Target, a fungal thioesterase domain-containing protein: MAALKFVRSVYTDFLAKSGLEPTLLRGIKITAATPGKVSFELPIEKHHCNRLNILHGGTIASMVDMGGSLVLASRGLWSTGVSTDLSVTYLSSGGKVGDVIRGEAVCDKFGKTLAFTSVRFINKDEQVVARGSHTKFVALAQKDENNIVEQLKPEENESKASSALGASGSA

Starting minibinder, 72 residues: MKLFGYEFKSIEQAKRFFEKFKDHFSDDVKEVIKLALDENDFDAAAFDLRKFAKSAFGGDEDLRKQVREFFQ

Co-folded model of the target and the binder:
């Protein structure tokens, strides 16, 4: 299965079962995905904004959290693990109602126990307006029967990807 | 990949299953399944149908019976 279709299926499950994605993050579109990388965008509406009518820092933080989950889904994890760290650096205004902010998330390291992710937020002028990181405990998530991790490996030089368990992932 | 012990065998069968049972899925689930079917992506369509039908129908004996009949 292509990474984008799997990520969209995971996100659809979030919309059905989670409280945050169907409410605060209503309007998210997943625009691209490859193993270990996800692009998404949010058309900014009033409920995303603070009392100054600019994109709320909490909305951005929520997208850092979601972005980490989506990029792990791009590696074939159906369940997304448990957050151990969430960090956000705000560089400038994220925009206002009518703007579209883009998120670009990457899986920096995909371990058996911990996964490390990062995300950048980019405005219409191609400026990075915020960045964040999200570290997740994934030991139980790696055991989910619905995973397709073997199918969604990043491009690798070795043809033994179907037998890889992640313990030797430095190659 | 199996749904209650059954496998989808073709994109055509997956399309017929979707048309028969689609009213039991949320609009968001229907959208993601329809995108896979419209692209004739059998692997994605079969995965989505299995996963979301298990979730939606797993506790409903009448729907599980209808699924068995569909695969007969």
């Amino acid at each position: 299965m292509a990474a984008l279709k799997f990520v969209r299926s995971v996100y659809t499950d979030f919309l059905a079962k989670s409280g945050l994605e169907p409410t605060l993050l209503r309007g998210i579109k997943i625009t691209a995905a490859t193993p270990g990388k996800v692009s998404f965008e949010l058309p900014i509406e009033k409920h995303h904004c603070n009392r100054l009518n600019i994109l709320h820092g909490g909305t951005i933080a929520s997208m850092v959290d979601m972005g980490g989950s989506l990029v792990l889904a791009s590696r074939g994890l159906w369940s997304t693990g448990v957050s151990t760290d969430l960090s956000v650096t705000y560089l400038s205004s994220g925009g206002k109602v009518g703007d579209v902010i883009r998120g670009e998330a990457v899986c920096d390291k995909f371990g058996k126990t911990l996964a490390f992710t990062s995300v950048r937020f980019i405005n219409k002028d191609e400026q990075v307006v915020a960045r964040g990181s999200h570290t997740k405990f994934v030991a139980l998530a790696q055991k989910d029967e619905n995973n397709i991790v073997e199918q969604l490996k990043p491009e690798e030089n070795e043809s033994k990807a179907s037998s890889a368990l992640g313990a030797s992932g430095s190659a | 990949m199996k749904l209650f012990g059954y496998e989808f065998k073709s994109i055509e069968q997956a399309k017929r299953f979707f048309e028969k049972f689609k009213d039991h899925f949320s609009d968001d689930v229907k959208e993601v399944i329809k995108l896979a079917l419209d692209e004739n992506d059998f692997d994605a369509a079969a995965f989505d149908l299995r996963k979301f039908a298990k979730s939606a129908f797993g506790g409903d004996e009448d729907l599980r019976k209808q699924v068995r009949e569909f695969f007969q």

The site comprises a helical stretch of the target from Lys5 to Lys17 and the loop residues Trp78, Glu145 and Asn146. All structures and effects on binding are estimates from structure prediction, not measurements. Each design is compared with the parent, the best sequence so far. The first parent is the starting minibinder, which has no reliable placement on the target. Mutations always refer to the binder.

## Design 1: V32F

The V32F variant seems, by prediction, to bind less strongly than the parent. It puts a large aromatic ring in helix 2, but neither sequence docks reliably, so contacts cannot explain the decline.

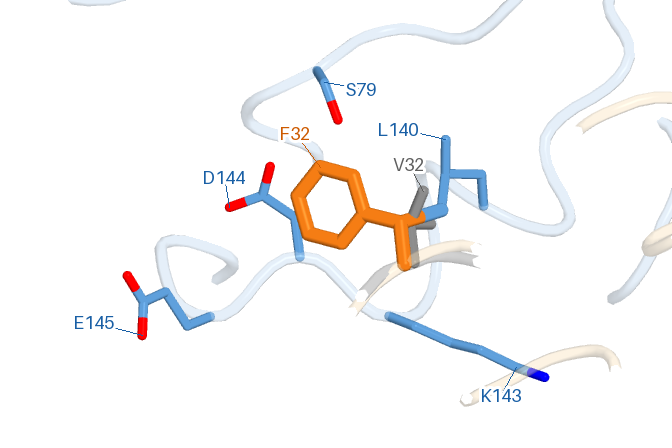
V32F near target Leu140, Lys143 and Asp144, with the old binder overlaid on the new pose (old side chain gray, new orange, target residues blue). Only one of the repeated predictions is pictured each time, with dashes for its possible hydrogen bonds; the text goes by what most predictions agree on, which may be fewer bonds.

## Design 2: L35E

L35E is expected to leave binding about unchanged. Exchanging a hydrophobic side chain for an acid in helix 2 yields no defined complex, and the parent stays.

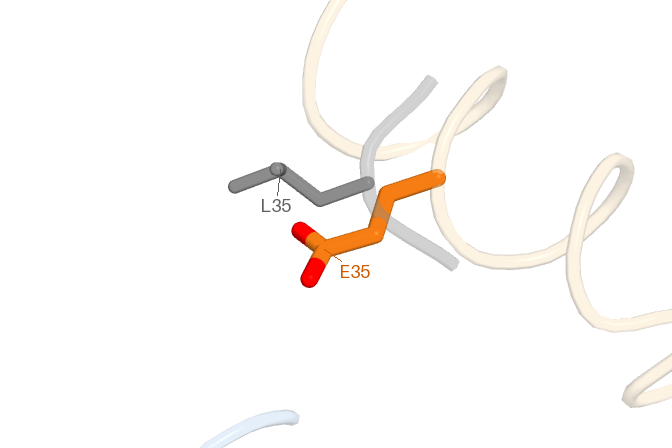
L35E, with no target residue close enough to draw.

## Design 3: V32F + D43E + A44M

The sequence containing V32F + D43E + A44M is predicted to bind more loosely. Adding a longer acid and a flexible hydrophobic residue in helix 3 alongside Phe32 leaves the placement uncertain.

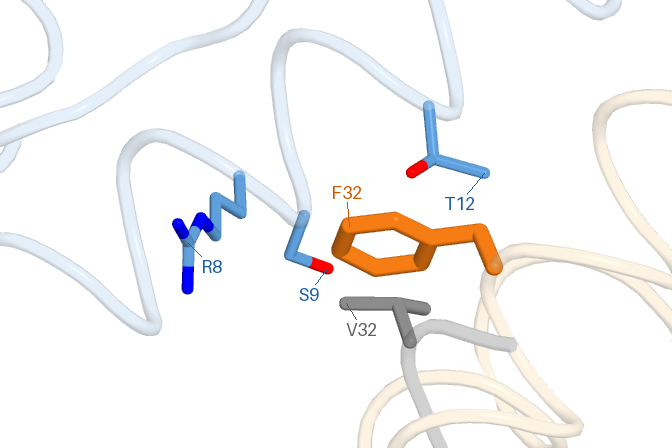
V32F with target Arg8, Ser9 and Thr12.

## Design 4: V32F + F52Q

For V32F + F52Q, predicted binding deteriorates. Helix 2 gains an aromatic ring while helix 3 loses one to a polar amide, with no dependable contacts to interpret.

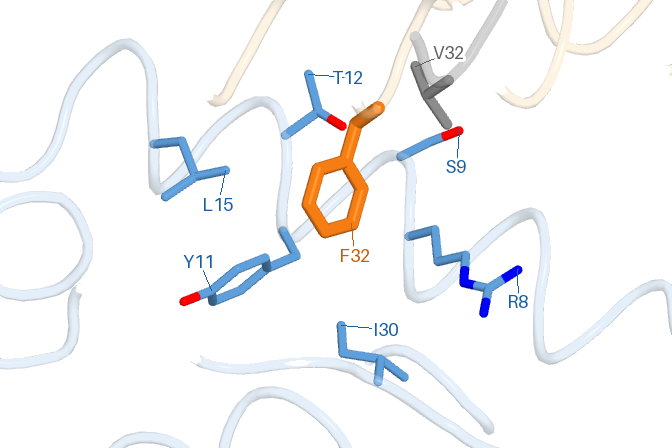
V32F with target Arg8, Ser9, Tyr11, Thr12 and Leu15.

## Design 5: E39I + F52L

Modelled engagement of the target wanes with E39I + F52L. Helix 2 loses a charge and helix 3 a ring, but the binder remains unplaced and the cause is unclear.

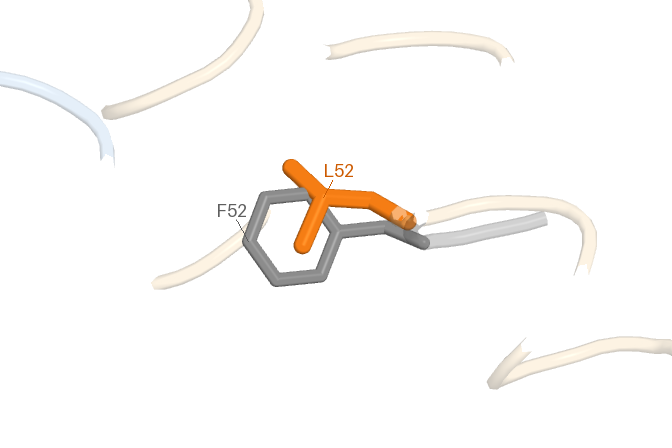
F52L, with the old binder overlaid on the new pose and no target residue in range.

## Design 6: V32F + D43E

The V32F + D43E variant appears to bind less strongly in the model. This is design 3 without the methionine, and it likewise finds no settled position.

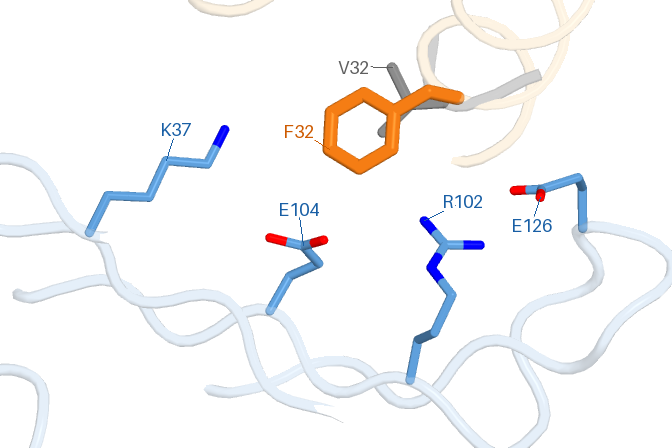
V32F near target Lys37, Arg102, Glu104 and Glu126, with the old binder overlaid on the new pose.

## Design 7: D41I

D41I is predicted to weaken binding. A branched hydrophobic residue replaces the acid in the loop between helices 2 and 3, again without a trustworthy pose. The starting sequence remains the parent.

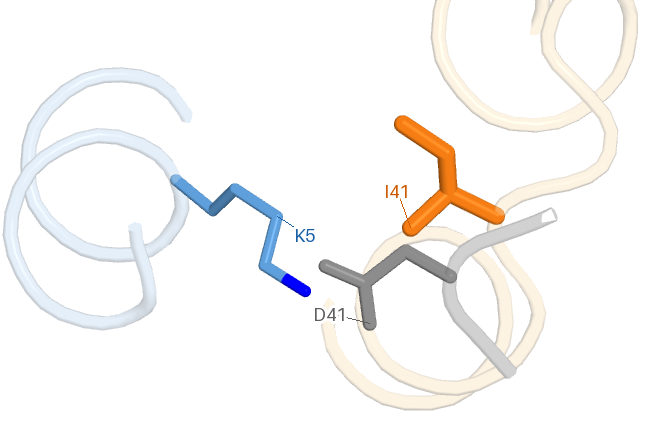
D41I with target Lys5.

## Design 8: D28P + L35E + K51A

The sequence containing D28P + L35E + K51A is predicted to bind far more tightly and becomes the parent. A defined interface now appears. Pro28 in helix 2 rests against target Leu15, and Ala51 in helix 3 lies against target Trp78. Glu35 makes no consistent contact.

Both contacting positions trade a charge for a compact nonpolar side chain, which plausibly suits these hydrophobic partners. L35E alone was neutral, pointing toward the other two mutations, though neither is isolated.

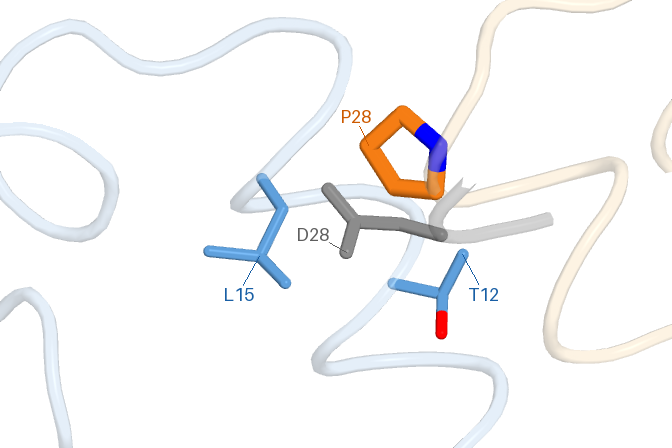
D28P with target Thr12 and Leu15.

## Design 9: S26P + F47L + R50K

With S26P + F47L + R50K, predicted binding deteriorates sharply and the defined pose disappears. In the parent, loop residue Ser26 only grazes target Ala16. In helix 3, Phe47 packs against target Met1, Phe6, Trp78 and Asn146, while Arg50 hydrogen-bonds to Asn146. Leucine may fill this aromatic patch poorly, but the shorter lysine or the rigid proline could also contribute.

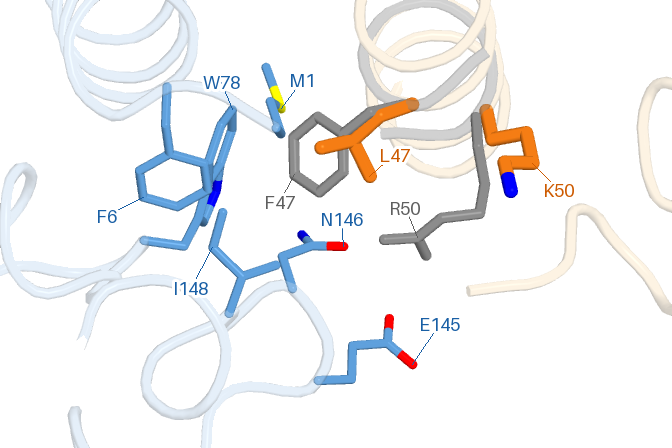
F47L and R50K overlaid on the parent's pose, with target Met1, Phe6, Trp78, Glu145 and Asn146.

## Design 10: V29Y + F47I

Computed engagement falls steeply with V29Y + F47I, and the binder no longer docks reliably. Val29 in helix 2 had packed against target Thr12, where tyrosine may be too bulky. Both designs that make position 47 aliphatic lose the pose, suggesting that the ring matters, although each carries other mutations.

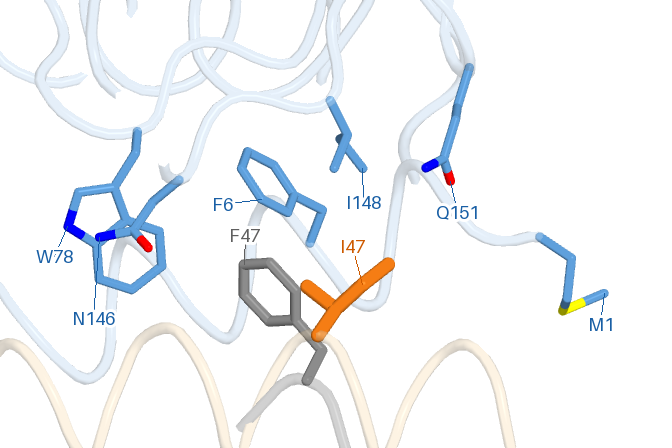
F47I with target Met1, Phe6, Trp78 and Asn146.

## Design 11: E35D + R50K

The E35D + R50K variant is predicted to bind far less strongly, and its placement becomes uncertain. Glu35 had no stable target partner, so suspicion falls on Arg50, whose guanidinium group offers reach and hydrogen-bond geometry that lysine lacks. R50K also occurs in design 9, so that loss cannot be assigned to F47L. The design 8 sequence remains the parent.

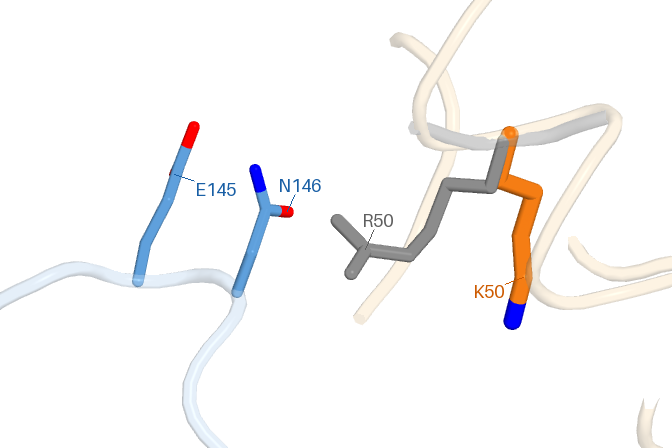
R50K overlaid on the parent's pose, with target Glu145 and Asn146.

## Design 12: A36L + A44M

A36L + A44M is expected to strengthen binding, and both mutations are carried forward. Ala36 in helix 2 had no regular target contact, whereas Leu36 packs against Lys5. Ala44 in helix 3 only brushed target Met1 and Lys5, whereas Met44 packs against both and reaches Phe6. The longer side chains probably fill space around the hydrocarbon stem of Lys5, though their separate contributions are unknown.

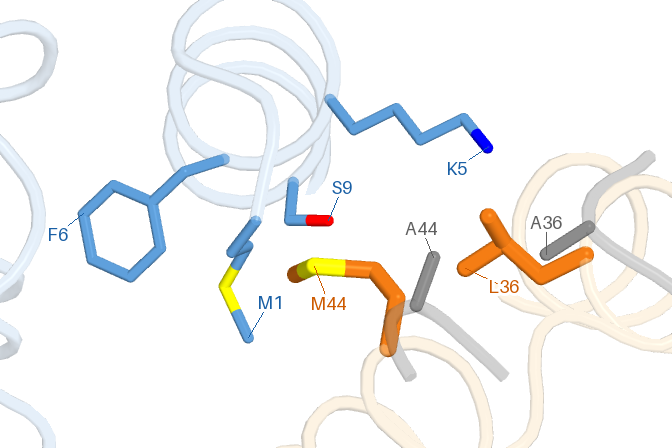
A36L and A44M with target Met1, Lys5, Phe6 and Ser9.

## Design 13: D48N

The sequence containing D48N binds with about the same predicted tightness and is not retained. Acid and amide alike hydrogen-bond from helix 3 to target Ser9, so that bond appears not to need a charge. Binder Met44 loses its contact with target Phe6.

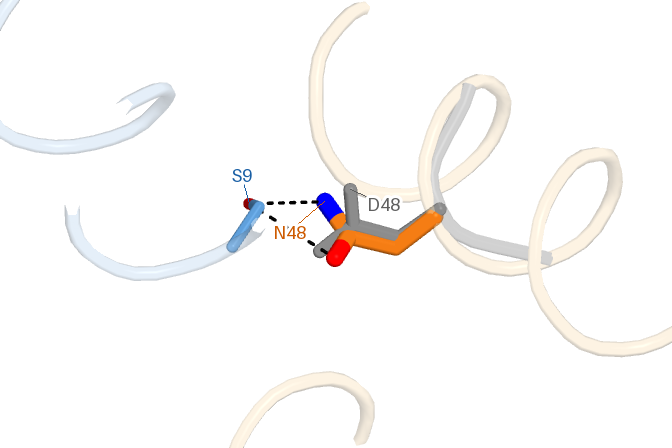
D48N with target Ser9.

## Design 14: V32F

For V32F, predicted binding improves, giving a new parent. Val32 contacted only target Thr12, while Phe32 spreads across Arg8, Ser9 and Thr12. Binder Pro28 also gains contact with target Ala16, and binder Glu35 forms a salt bridge with target Arg8.

The same mutation was unfavorable in the starting sequence. The ring presumably helps only once other residues hold helix 2 against the target helix.

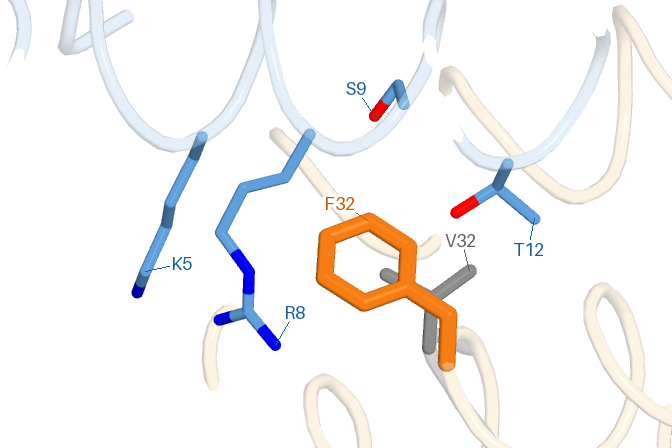
V32F with target Lys5, Arg8, Ser9 and Thr12.

## Design 15: D48N

Modelled engagement intensifies with D48N on this parent, and the mutation is kept. The hydrogen bond to target Ser9 persists, while the Met44–Phe6, Phe47–Met1 and Arg50–Asn146 contacts (binder residue first) are lost.

These contacts do not explain the gain. Since D48N was neutral before V32F, a neutral amide may be easier to bury now that Phe32 also covers Ser9. The Arg50 hydrogen bond looks dispensable here.

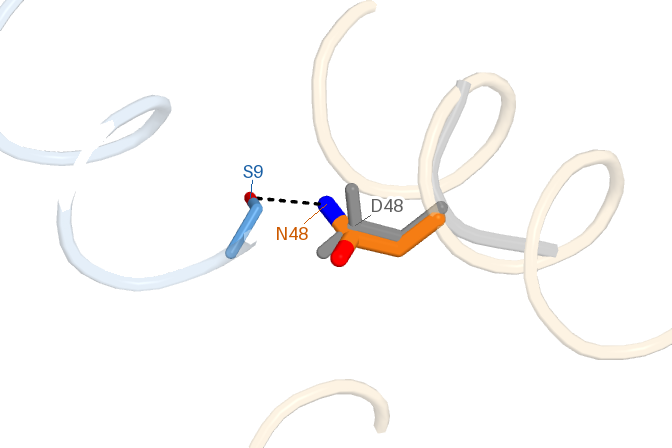
D48N with target Ser9.

## Design 16: E39K

The E39K variant seems to bind less strongly in the prediction and is dropped. Glu39 in helix 2 formed a salt bridge with target Lys5. Lys39 has no lasting partner, and binder Leu36 also loses its packing against Lys5. Repulsion between the two lysines is a likely cause.

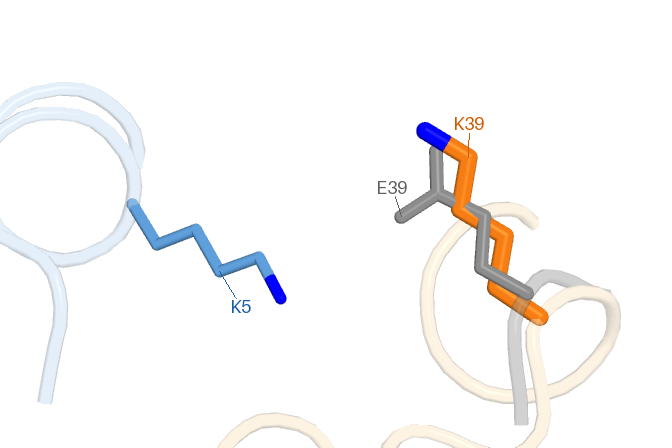
E39K with target Lys5.

## Design 17: E35D + L36K + E39K

E35D + L36K + E39K is predicted to weaken binding. The salt bridges to target Arg8 and Lys5 disappear, as does the packing of position 36 against Lys5. Aspartate is probably too short to reach Arg8, and the new lysines face an already positive surface.

The Val29–Thr12 and Phe47–Asn146 contacts (binder residue first) are also lost. Phe47–Met1 and Arg50–Asn146 return, apparently without compensating.

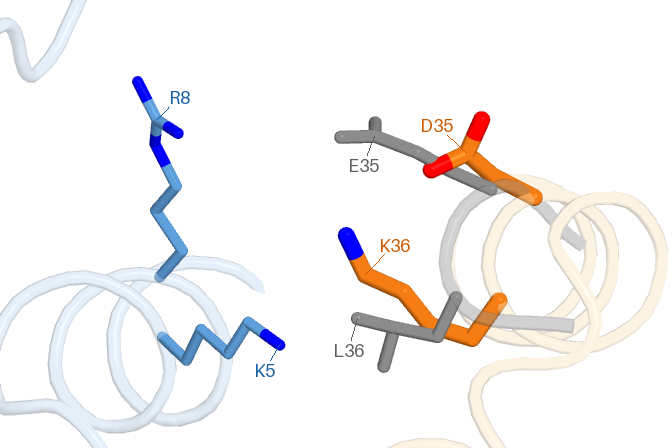
E35D and L36K with target Lys5 and Arg8.

## Final design and target preferences

The best sequence is design 15, carrying D28P + V32F + L35E + A36L + A44M + D48N + K51A. It has a confidently modelled interface and is predicted to bind far better than the start.

Final sequence: MKLFGYEFKSIEQAKRFFEKFKDHFSDPVKEFIKELLDENDFDMAAFNLRAFAKSAFGGDEDLRKQVREFFQ

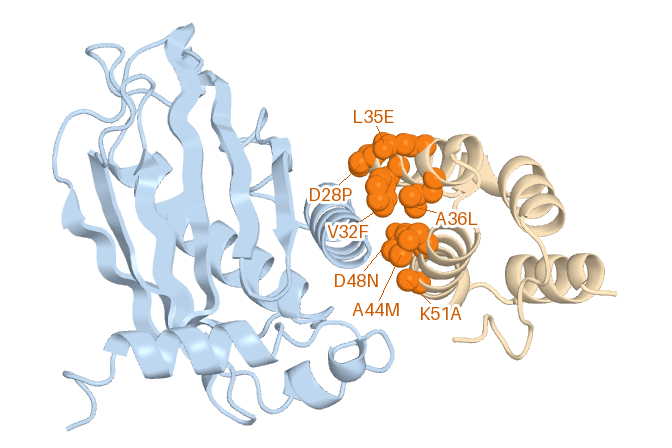
The final complex, with the target pale blue, the binder pale orange and the mutated side chains as orange spheres.

Along the target helix, the predictions favor nonpolar packing from binder helix 2: Pro28 against Leu15 and Ala16, Val29 against Thr12, and, once the binder is seated, Phe32 across Arg8, Ser9 and Thr12. The target's basic residues suit acids of sufficient reach, with Glu35 pairing with Arg8, and Glu39 and Asp41 with Lys5. Binder Leu36 and Met44 add hydrophobic cover for Lys5.

Around target Trp78, the favored arrangement is a small binder residue, Ala51, with aromatic Phe47 and Phe52. Phe47 also meets target Phe6 and Asn146, and Phe52 meets Thr12 and Asp13. A neutral Asn48 suits target Ser9. Binder Lys54 pairs with target Glu145 and binder Ser55 hydrogen-bonds to target Lys17, though neither position was varied.

The predictions most clearly disfavor positive charge facing target Lys5. On the weaker evidence of combined mutations, they also disfavor a shorter acid at binder position 35, a bulky residue at 29, an aliphatic residue at 47 and lysine at 50.